The target is an FAD-binding FR-type domain-containing protein from bacteria; domains of this family hold the flavin cofactor FAD. The sequence shown may be one domain of a longer protein.

Target sequence: MPEMARVLENRRESPWTHTLFFDREVKCAPGQFMMVWLPRLGEKPFTLSYPNAITVKRAGPFTEQLAALEPGDPIGLRGPLGRGYPLMRRPALIGGGVGIAELRLLALASEKPIFVLGGRTAEEILFHEEFRKLGPVHVATEDGSLGAQGLVTSLLPVQAPAYAVCGPERMMAACLDLLPPERTYLAIERYMKCAVGLCGQCTCSGWRVCVDGPVFPGTWVREMEDFGRRRRAKSGRWEPV

The starting design was a minibinder of 64 residues.

Starting design: MYKGIDSFEDLLEEMLAMYLIQKKGVDSEDVEDIVKEYMKSDNPEIKKVYNKVYDITKKIYKEL

A model of the two together, with the target as the first chain:
Amino acid sequence: MPEMARVLENRRESPWTHTLFFDREVKCAPGQFMMVWLPRLGEKPFTLSYPNAITVKRAGPFTEQLAALEPGDPIGLRGPLGRGYPLMRRPALIGGGVGIAELRLLALASEKPIFVLGGRTAEEILFHEEFRKLGPVHVATEDGSLGAQGLVTSLLPVQAPAYAVCGPERMMAACLDLLPPERTYLAIERYMKCAVGLCGQCTCSGWRVCVDGPVFPGTWVREMEDFGRRRRAKSGRWEPV
Amino acid sequence: MYKGIDSFEDLLEEMLAMYLIQKKGVDSEDVEDIVKEYMKSDNPEIKKVYNKVYDITKKIYKEL
């Protein structure tokens, strides 16, 4: 059951992306997620970008409502849930779009990280100025407005002892093809209801993303026939990623 | 912000649905009918759950 917190700040990161701060700090491992509850709209999973914040991209009714929350508004929180990243030293953190925000806590917990960031435009390259204070930052934008013009994969391979990948699933699949799977970890996103391993709605190729993941080693992800191809919609029907 | 919450009963039904999904593993396709049963049942075990969720809902309703 969710516990109610209050919004402290709604920070606009871009025209379509917001960081929502709330009055509850969560002790979590990087890569763990919260189920966020909006009364009458249900619950959806979000990885923390700060100990007391989530970063959301407007993409539908739930995220539109999140982006409209004001200081003092109630927000329901349930978690932390899932399994986070393993201990990583000198990792390459590879992020696309709003998936960049899901790497922020891992970045702060990492020794000498390297960043490889992708998006359509410069405005999608979240936190890149803050990340430059932690380590080298490499950027690709599809429109060329920041860094190199191209996909994030055009910056790969980068040499590092370990890799963390978070972003659109097709981007993550392309990254995995270019990275050593035994040293790569990927954050899989699926539709969730219970988020405690009971209902199976989050299943990807036999794995329950909510309890077995959301962070999986690349050697496991390479064996997931659904990954990069298909997922269950809210209705339970199969749809392409 | 939460303009769709205009009655305690509506919130209670939502909270019961979430409890059933998260604690009992009830399928989301079946949960509405089971919530209706919970709202009307005289079964002591169902009433125990109903009263627990009712108290949680009462606290949340005052905050919304």

Every structure and every outcome on this page was computed by a prediction model; nothing was measured at the bench.

In the starting pose, the binder sat on a patch of strands and loops on the target. Trp37 lay near its middle, with Met1, Pro2, Met4 and Pro39 around it and charged residues such as Arg40, Glu43, Asp73 and Arg78 among them. The binder's first helix did most of the work: Leu11, Glu14, Met15 and Met18 all met the target's Trp37, while Gln22 reached Met1, Glu43 and Arg78. Ile21 and Ser28 touched Lys193 at one edge. The loop at the binder's start and the end of its third helix, with the tail after it, completed the contact. Each mutation below was made on the current lead, which at first was this design.

### Variant 1: E14Y

Glu14 sat in the binder's first helix. Its side chain hydrogen-bonded to the target's Trp37 and to the backbone of Arg40, and it lay against Trp37 and Pro39. The mutation put a tyrosine there.

The modelled interface deteriorated badly, and the starting design remained the current lead. The model could no longer place the binder with confidence, so no new contacts can be read. Tyrosine is bulkier than glutamate and lacks its negative charge, which probably cost the site its fit.

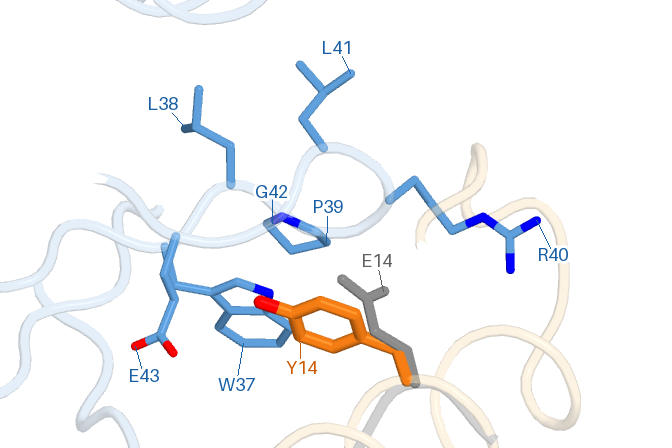
E14Y laid onto the starting design's pose, with the old glutamate in gray, the new tyrosine in orange and target residues including Trp37, Pro39 and Arg40 in blue. In every panel, a dashed line is a polar contact in that particular model; the text goes by what most predictions agree on, which may be fewer bonds.

### Variant 2: Y19T

Tyr19, also in the first helix, rested against the target's Met1. Here it became threonine, which is smaller and has no ring.

This was a predicted loss, plain but not drastic, and the lead did not change. Thr19 made only slight contact with Met1. Elsewhere, the binder's Tyr2 picked up a contact with the target's Leu69, which evidently did not compensate. The likely reason is size: threonine offers much less surface to Met1.

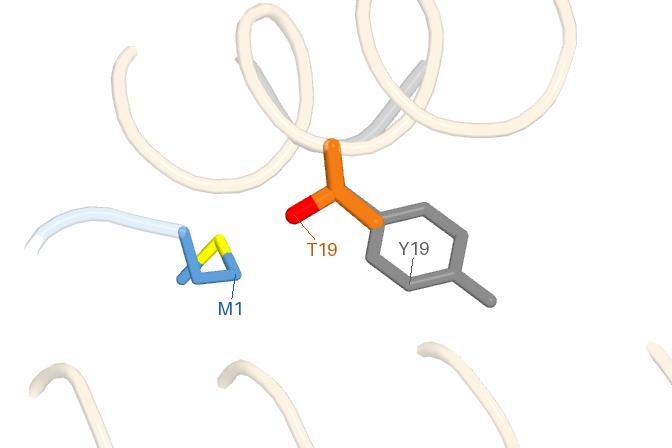
Y19T beside the target's Met1.

### Variant 3: Y2K

Tyr2 lay in the loop at the binder's start. It packed against the target's Pro39 and Pro74, and its side chain hydrogen-bonded to the backbone of Pro74. The mutation swapped this aromatic residue for a long, positively charged lysine.

The modelled interface improved clearly, and the design with Y2K became the current lead. Yet Lys2 held no lasting contact with the target, and the binder's Ile5 lost its contact with Arg40. The contacts do not explain the gain.

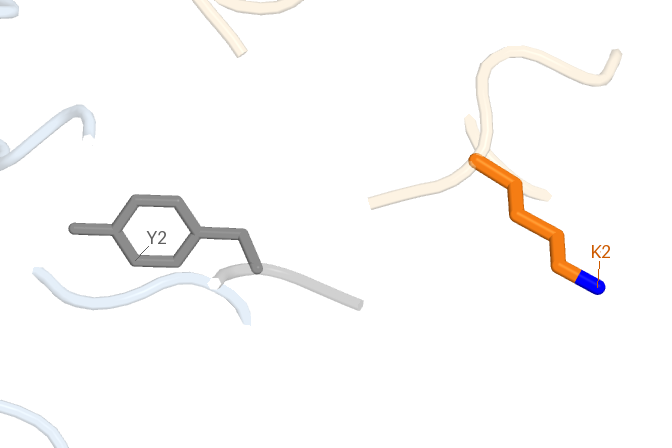
Y2K, with the old binder laid onto the new pose; no target residue is close enough to be drawn.

### Variant 4: E14R

This variant returned to Glu14, which still bonded to the target's Trp37 and the backbone of Arg40 and packed on Trp37 and Pro39. The replacement was arginine, long and positively charged.

It was expected to hurt binding severely, so the Y2K design stayed in front. Again the model gave no pose it trusted. Arginine reverses the charge of glutamate, and a positive group close to the target's Arg40 was probably unwelcome.

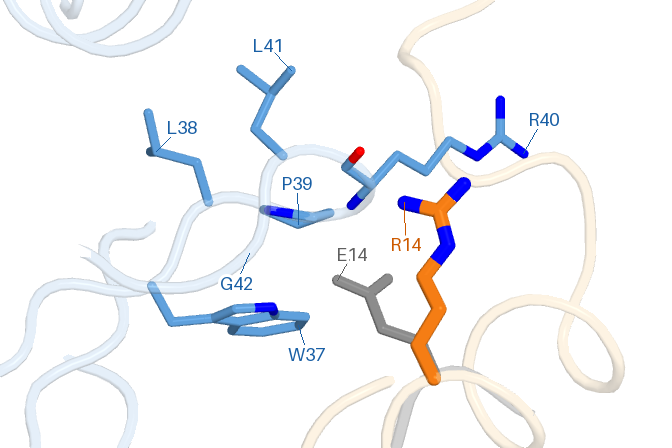
E14R laid onto the earlier design's pose, with target residues including Trp37, Pro39 and Arg40.

### Variant 5: K23H

Lys23, towards the end of the first helix, only grazed the target's Leu198. Histidine, shorter and ringed, took its place.

The predicted interaction was essentially unchanged, and the current lead was kept. His23 skimmed both Met1 and Leu198 of the target without settling on either. A side chain with so little contact before and after probably had little to win or lose.

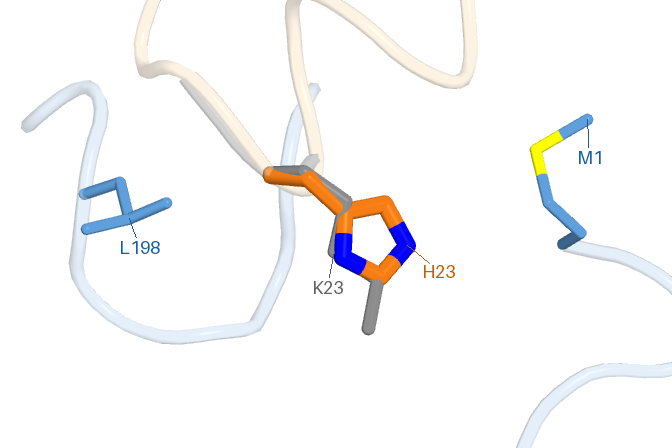
K23H near the target's Met1 and Leu198.

### Variant 6: Q22M

Gln22 was one of the polar contacts of the first helix. Its side chain hydrogen-bonded to the backbone of the target's Met1 and to Glu43, and it packed on Arg78. The mutation introduced methionine, similar in length but oily.

The modelled interaction got weaker, a plain step down, and the lead stood. Met22 still packed on Arg78 and now on Met1 too, but both hydrogen bonds were gone. Methionine's side chain is a poor substitute for glutamine's amide in such bonds, which likely accounts for the loss.

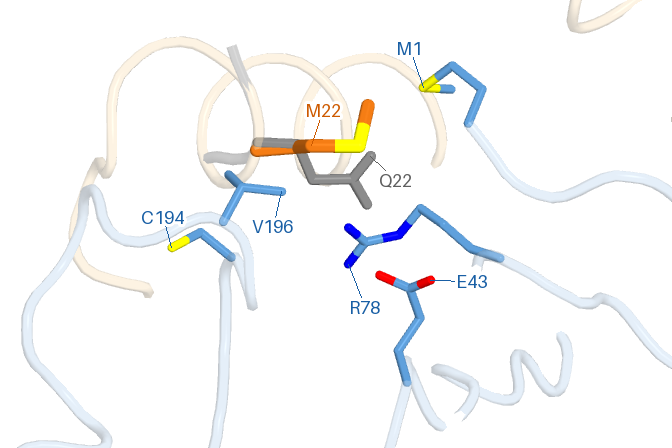
Q22M with target residues including Met1, Glu43 and Arg78.

### Variant 7: L64F

Leu64 was the binder's last residue, in the tail after the third helix, and packed on the target's Pro39 and Pro74. Phenylalanine replaced it, keeping the oily character but adding an aromatic ring.

The mutation was predicted to boost binding, again by a plain margin, and the design carrying Y2K + L64F became the current lead. Phe64 kept both prolines and also reached Met4 and Trp37, while the binder's Met15 gained a contact with the target's Pro2. The larger ring probably covered more of the oily surface.

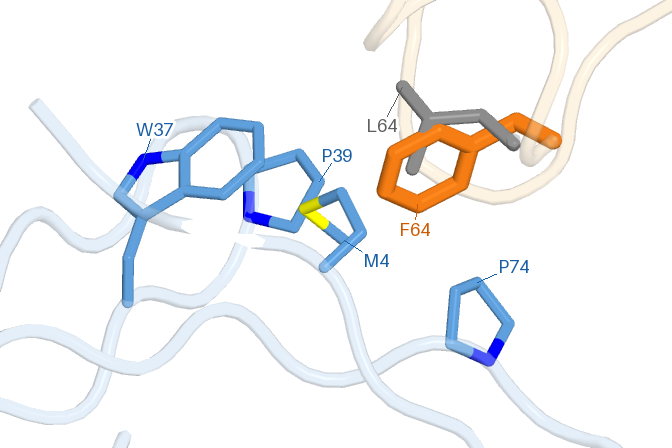
L64F against the target's Met4, Trp37, Pro39 and Pro74.

### Variant 8: I60Y

Ile60, in the third helix, packed on the target's Met4 and Trp37. Tyrosine brought a larger side chain with a hydroxyl group.

A large predicted loss followed, and the lead was unchanged. Tyr60 held on to Met4 and hydrogen-bonded to the backbone of the target's Pro2, but it gave up Trp37. The binder's Met15 also lost Pro2, and its Ile56 lost Met1. A bulkier, more polar residue probably suited this oily spot poorly.

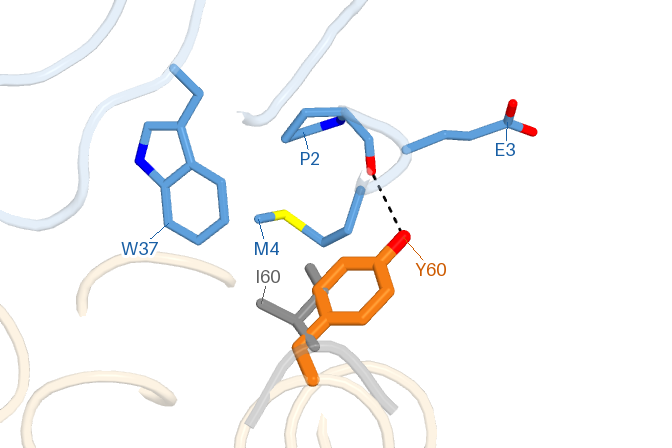
I60Y with target residues including Pro2, Met4 and Trp37.

### Variant 9: K3Y

Lys3, in the opening loop, formed a salt bridge with the target's Asp73. The mutation exchanged its charge for tyrosine's aromatic ring.

The modelled interface neither improved nor deteriorated noticeably, so the lead was retained. Tyr3 packed on Pro39, Leu69 and Pro74 and hydrogen-bonded to the backbone of Pro74. In return, the salt bridge to Asp73 disappeared, as did another between the binder's Asp6 and the target's Arg40. New packing seems to have roughly paid for lost charge pairing.

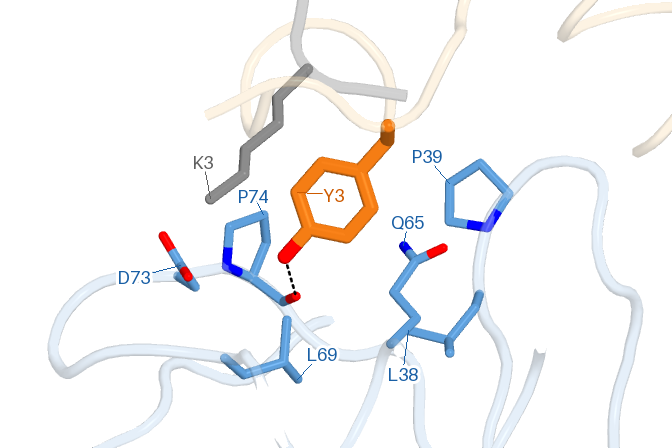
K3Y with target residues including Pro39, Leu69, Asp73 and Pro74.

### Variant 10: K23R

Lys23, lightly touching the target's Leu198, was changed again, this time to arginine. The positive charge was preserved on a somewhat larger side chain.

Binding was predicted to diminish greatly, and the current lead held its place. The model lost confidence in the pose altogether. Nothing in the contacts explains so large a drop from a conservative change at the rim, particularly as histidine had been tolerated there.

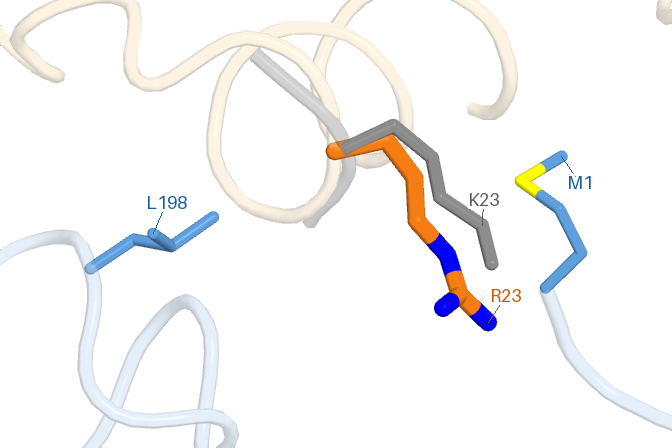
K23R laid onto the earlier design's pose, near the target's Met1 and Leu198.

### Variant 11: L11H

Leu11, in the first helix, packed on the target's Trp37. Histidine put a polar ring in place of its oily side chain.

The mutation was expected to hurt a great deal, and it was not carried forward. No trustworthy placement of the binder emerged. Histidine is more polar than leucine, so it was probably a poorer partner for the tryptophan.

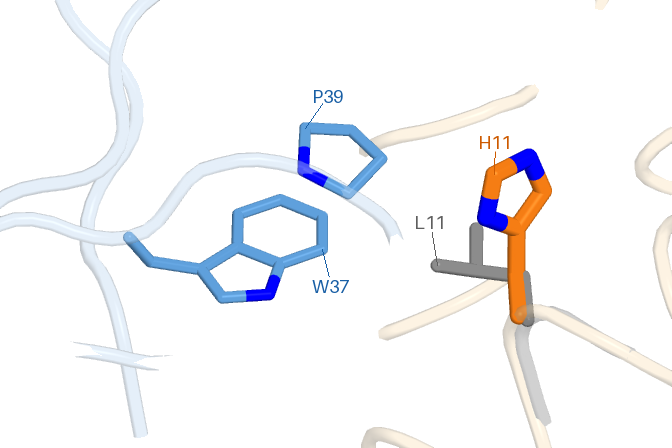
L11H laid onto the earlier design's pose, near the target's Trp37 and Pro39.

### Variant 12: M15L

Met15 packed on the target's Met1, Pro2 and Trp37 from the first helix. Leucine is also oily, though shorter and branched.

The predicted binding hardly moved, and the current lead remained. Leu15 touched the same three residues. The two side chains are alike in character and not far apart in size, which fits the flat result.

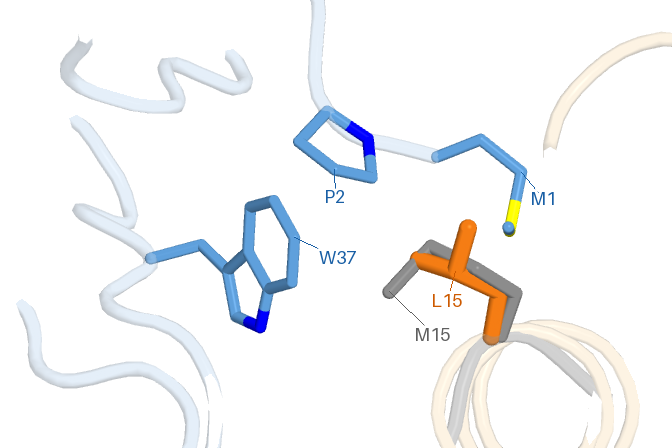
M15L against the target's Met1, Pro2 and Trp37.

### Variant 13: L11F

At Leu11, the contact with the target's Trp37 was tested once more, now with phenylalanine: still oily, but larger and aromatic.

The modelled interaction became much weaker, leaving the lead in place. Phe11 packed on Trp37 and added Pro39, and the binder's Asp6 moved against Arg40. However, Lys3 lost its salt bridge with Asp73, and Ile5 lost Pro39. The extra bulk may have disturbed the neighboring loop.

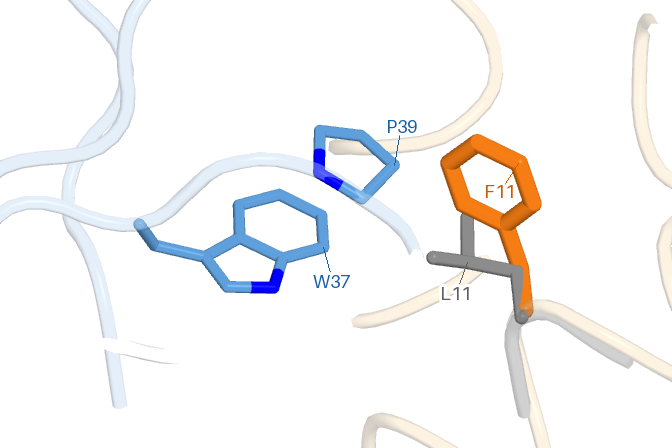
L11F against the target's Trp37 and Pro39.

### Variant 14: M18A

Met18, in the first helix, packed on the target's Pro2, Trp37 and Glu43. Alanine cut this long side chain back to a single methyl group.

A severe loss was predicted, and the lead was not replaced. The model could not settle on a pose. Alanine is probably too small to fill the space that methionine had occupied.

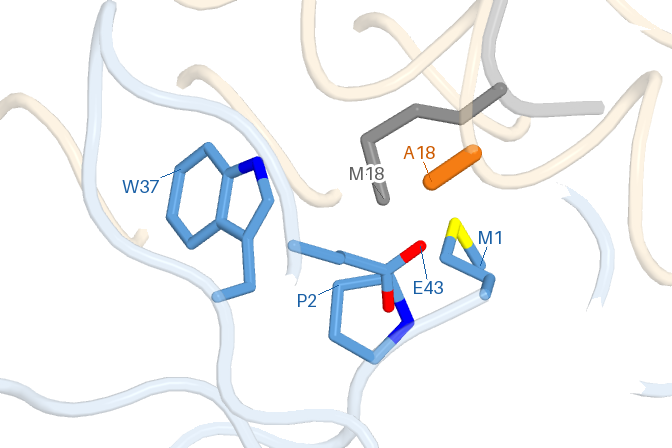
M18A with the target's Met1, Pro2, Trp37 and Glu43.

### Variant 15: E14I

Glu14, with its hydrogen bonds to the target's Trp37 and the backbone of Arg40 and its packing on Trp37 and Pro39, was replaced by isoleucine, which is oily and uncharged.

The modelled interface deteriorated sharply, and the current lead was kept. Once more there was no dependable pose. Isoleucine's side chain cannot form hydrogen bonds or carry a charge, a likely reason for the loss.

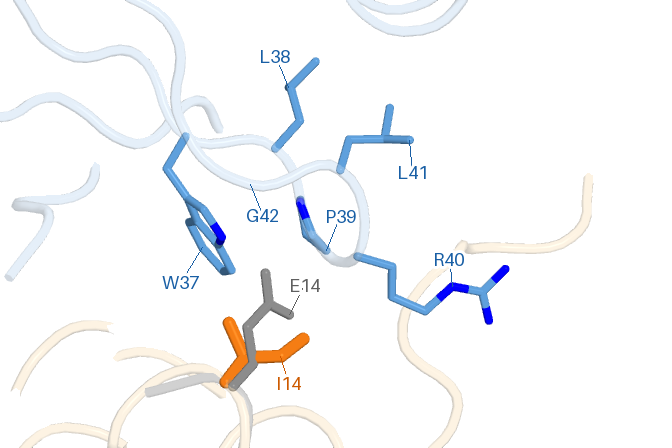
E14I laid onto the earlier design's pose, with target residues including Trp37, Pro39 and Arg40.

### The final design

The best design overall was the one carrying Y2K + L64F, predicted to bind better than the starting design by a plain margin, with a confidently modelled interface.

Final design: MKKGIDSFEDLLEEMLAMYLIQKKGVDSEDVEDIVKEYMKSDNPEIKKVYNKVYDITKKIYKEF

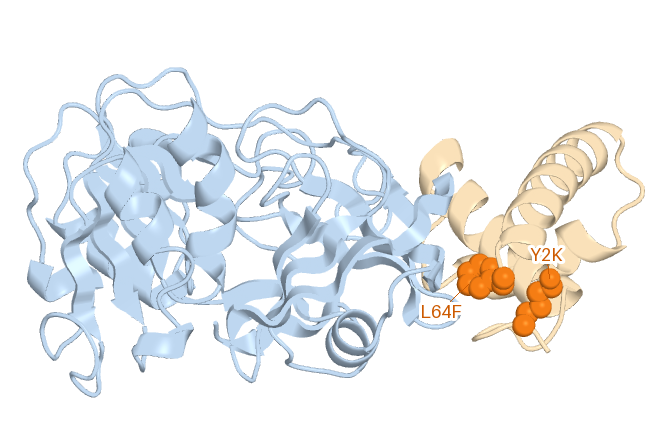
The whole final complex, with the target in pale blue, the binder in pale orange and the side chains that differ from the start as orange spheres.

### What this target wants from a binder

The predictions favor a first helix that covers the target's Trp37 with oily side chains of the right size. At position 11, leucine was preferred to both polar histidine and larger phenylalanine. Position 15 accepted methionine or leucine, and position 18 needed more bulk than alanine.

Within that oily surface, two polar positions mattered. Glutamate at 14 looked hard to replace: tyrosine, arginine and isoleucine all failed badly in the model, and none keeps its negative charge. Glutamine at 22 was favored over methionine, probably for its hydrogen bonds to Met1 and Glu43. Nearby, tyrosine at 19 covered Met1 better than threonine.

At the other end of the binder, the predictions favor isoleucine over tyrosine at 60, and a large aromatic residue at 64 to span Met4, Trp37, Pro39 and Pro74.

The opening loop is less clear. Lysine at 2 was preferred to tyrosine for reasons the contacts do not show, while position 3 accepted either a charge facing Asp73 or an aromatic ring on the prolines. At 23, lysine and histidine were equivalent, but arginine is best avoided, though the cause is unknown.

Above all, the predictions advise against removing the acid at 14, trimming the oily side chains over Trp37, or adding bulk or polarity where leucine 11 and isoleucine 60 already fit.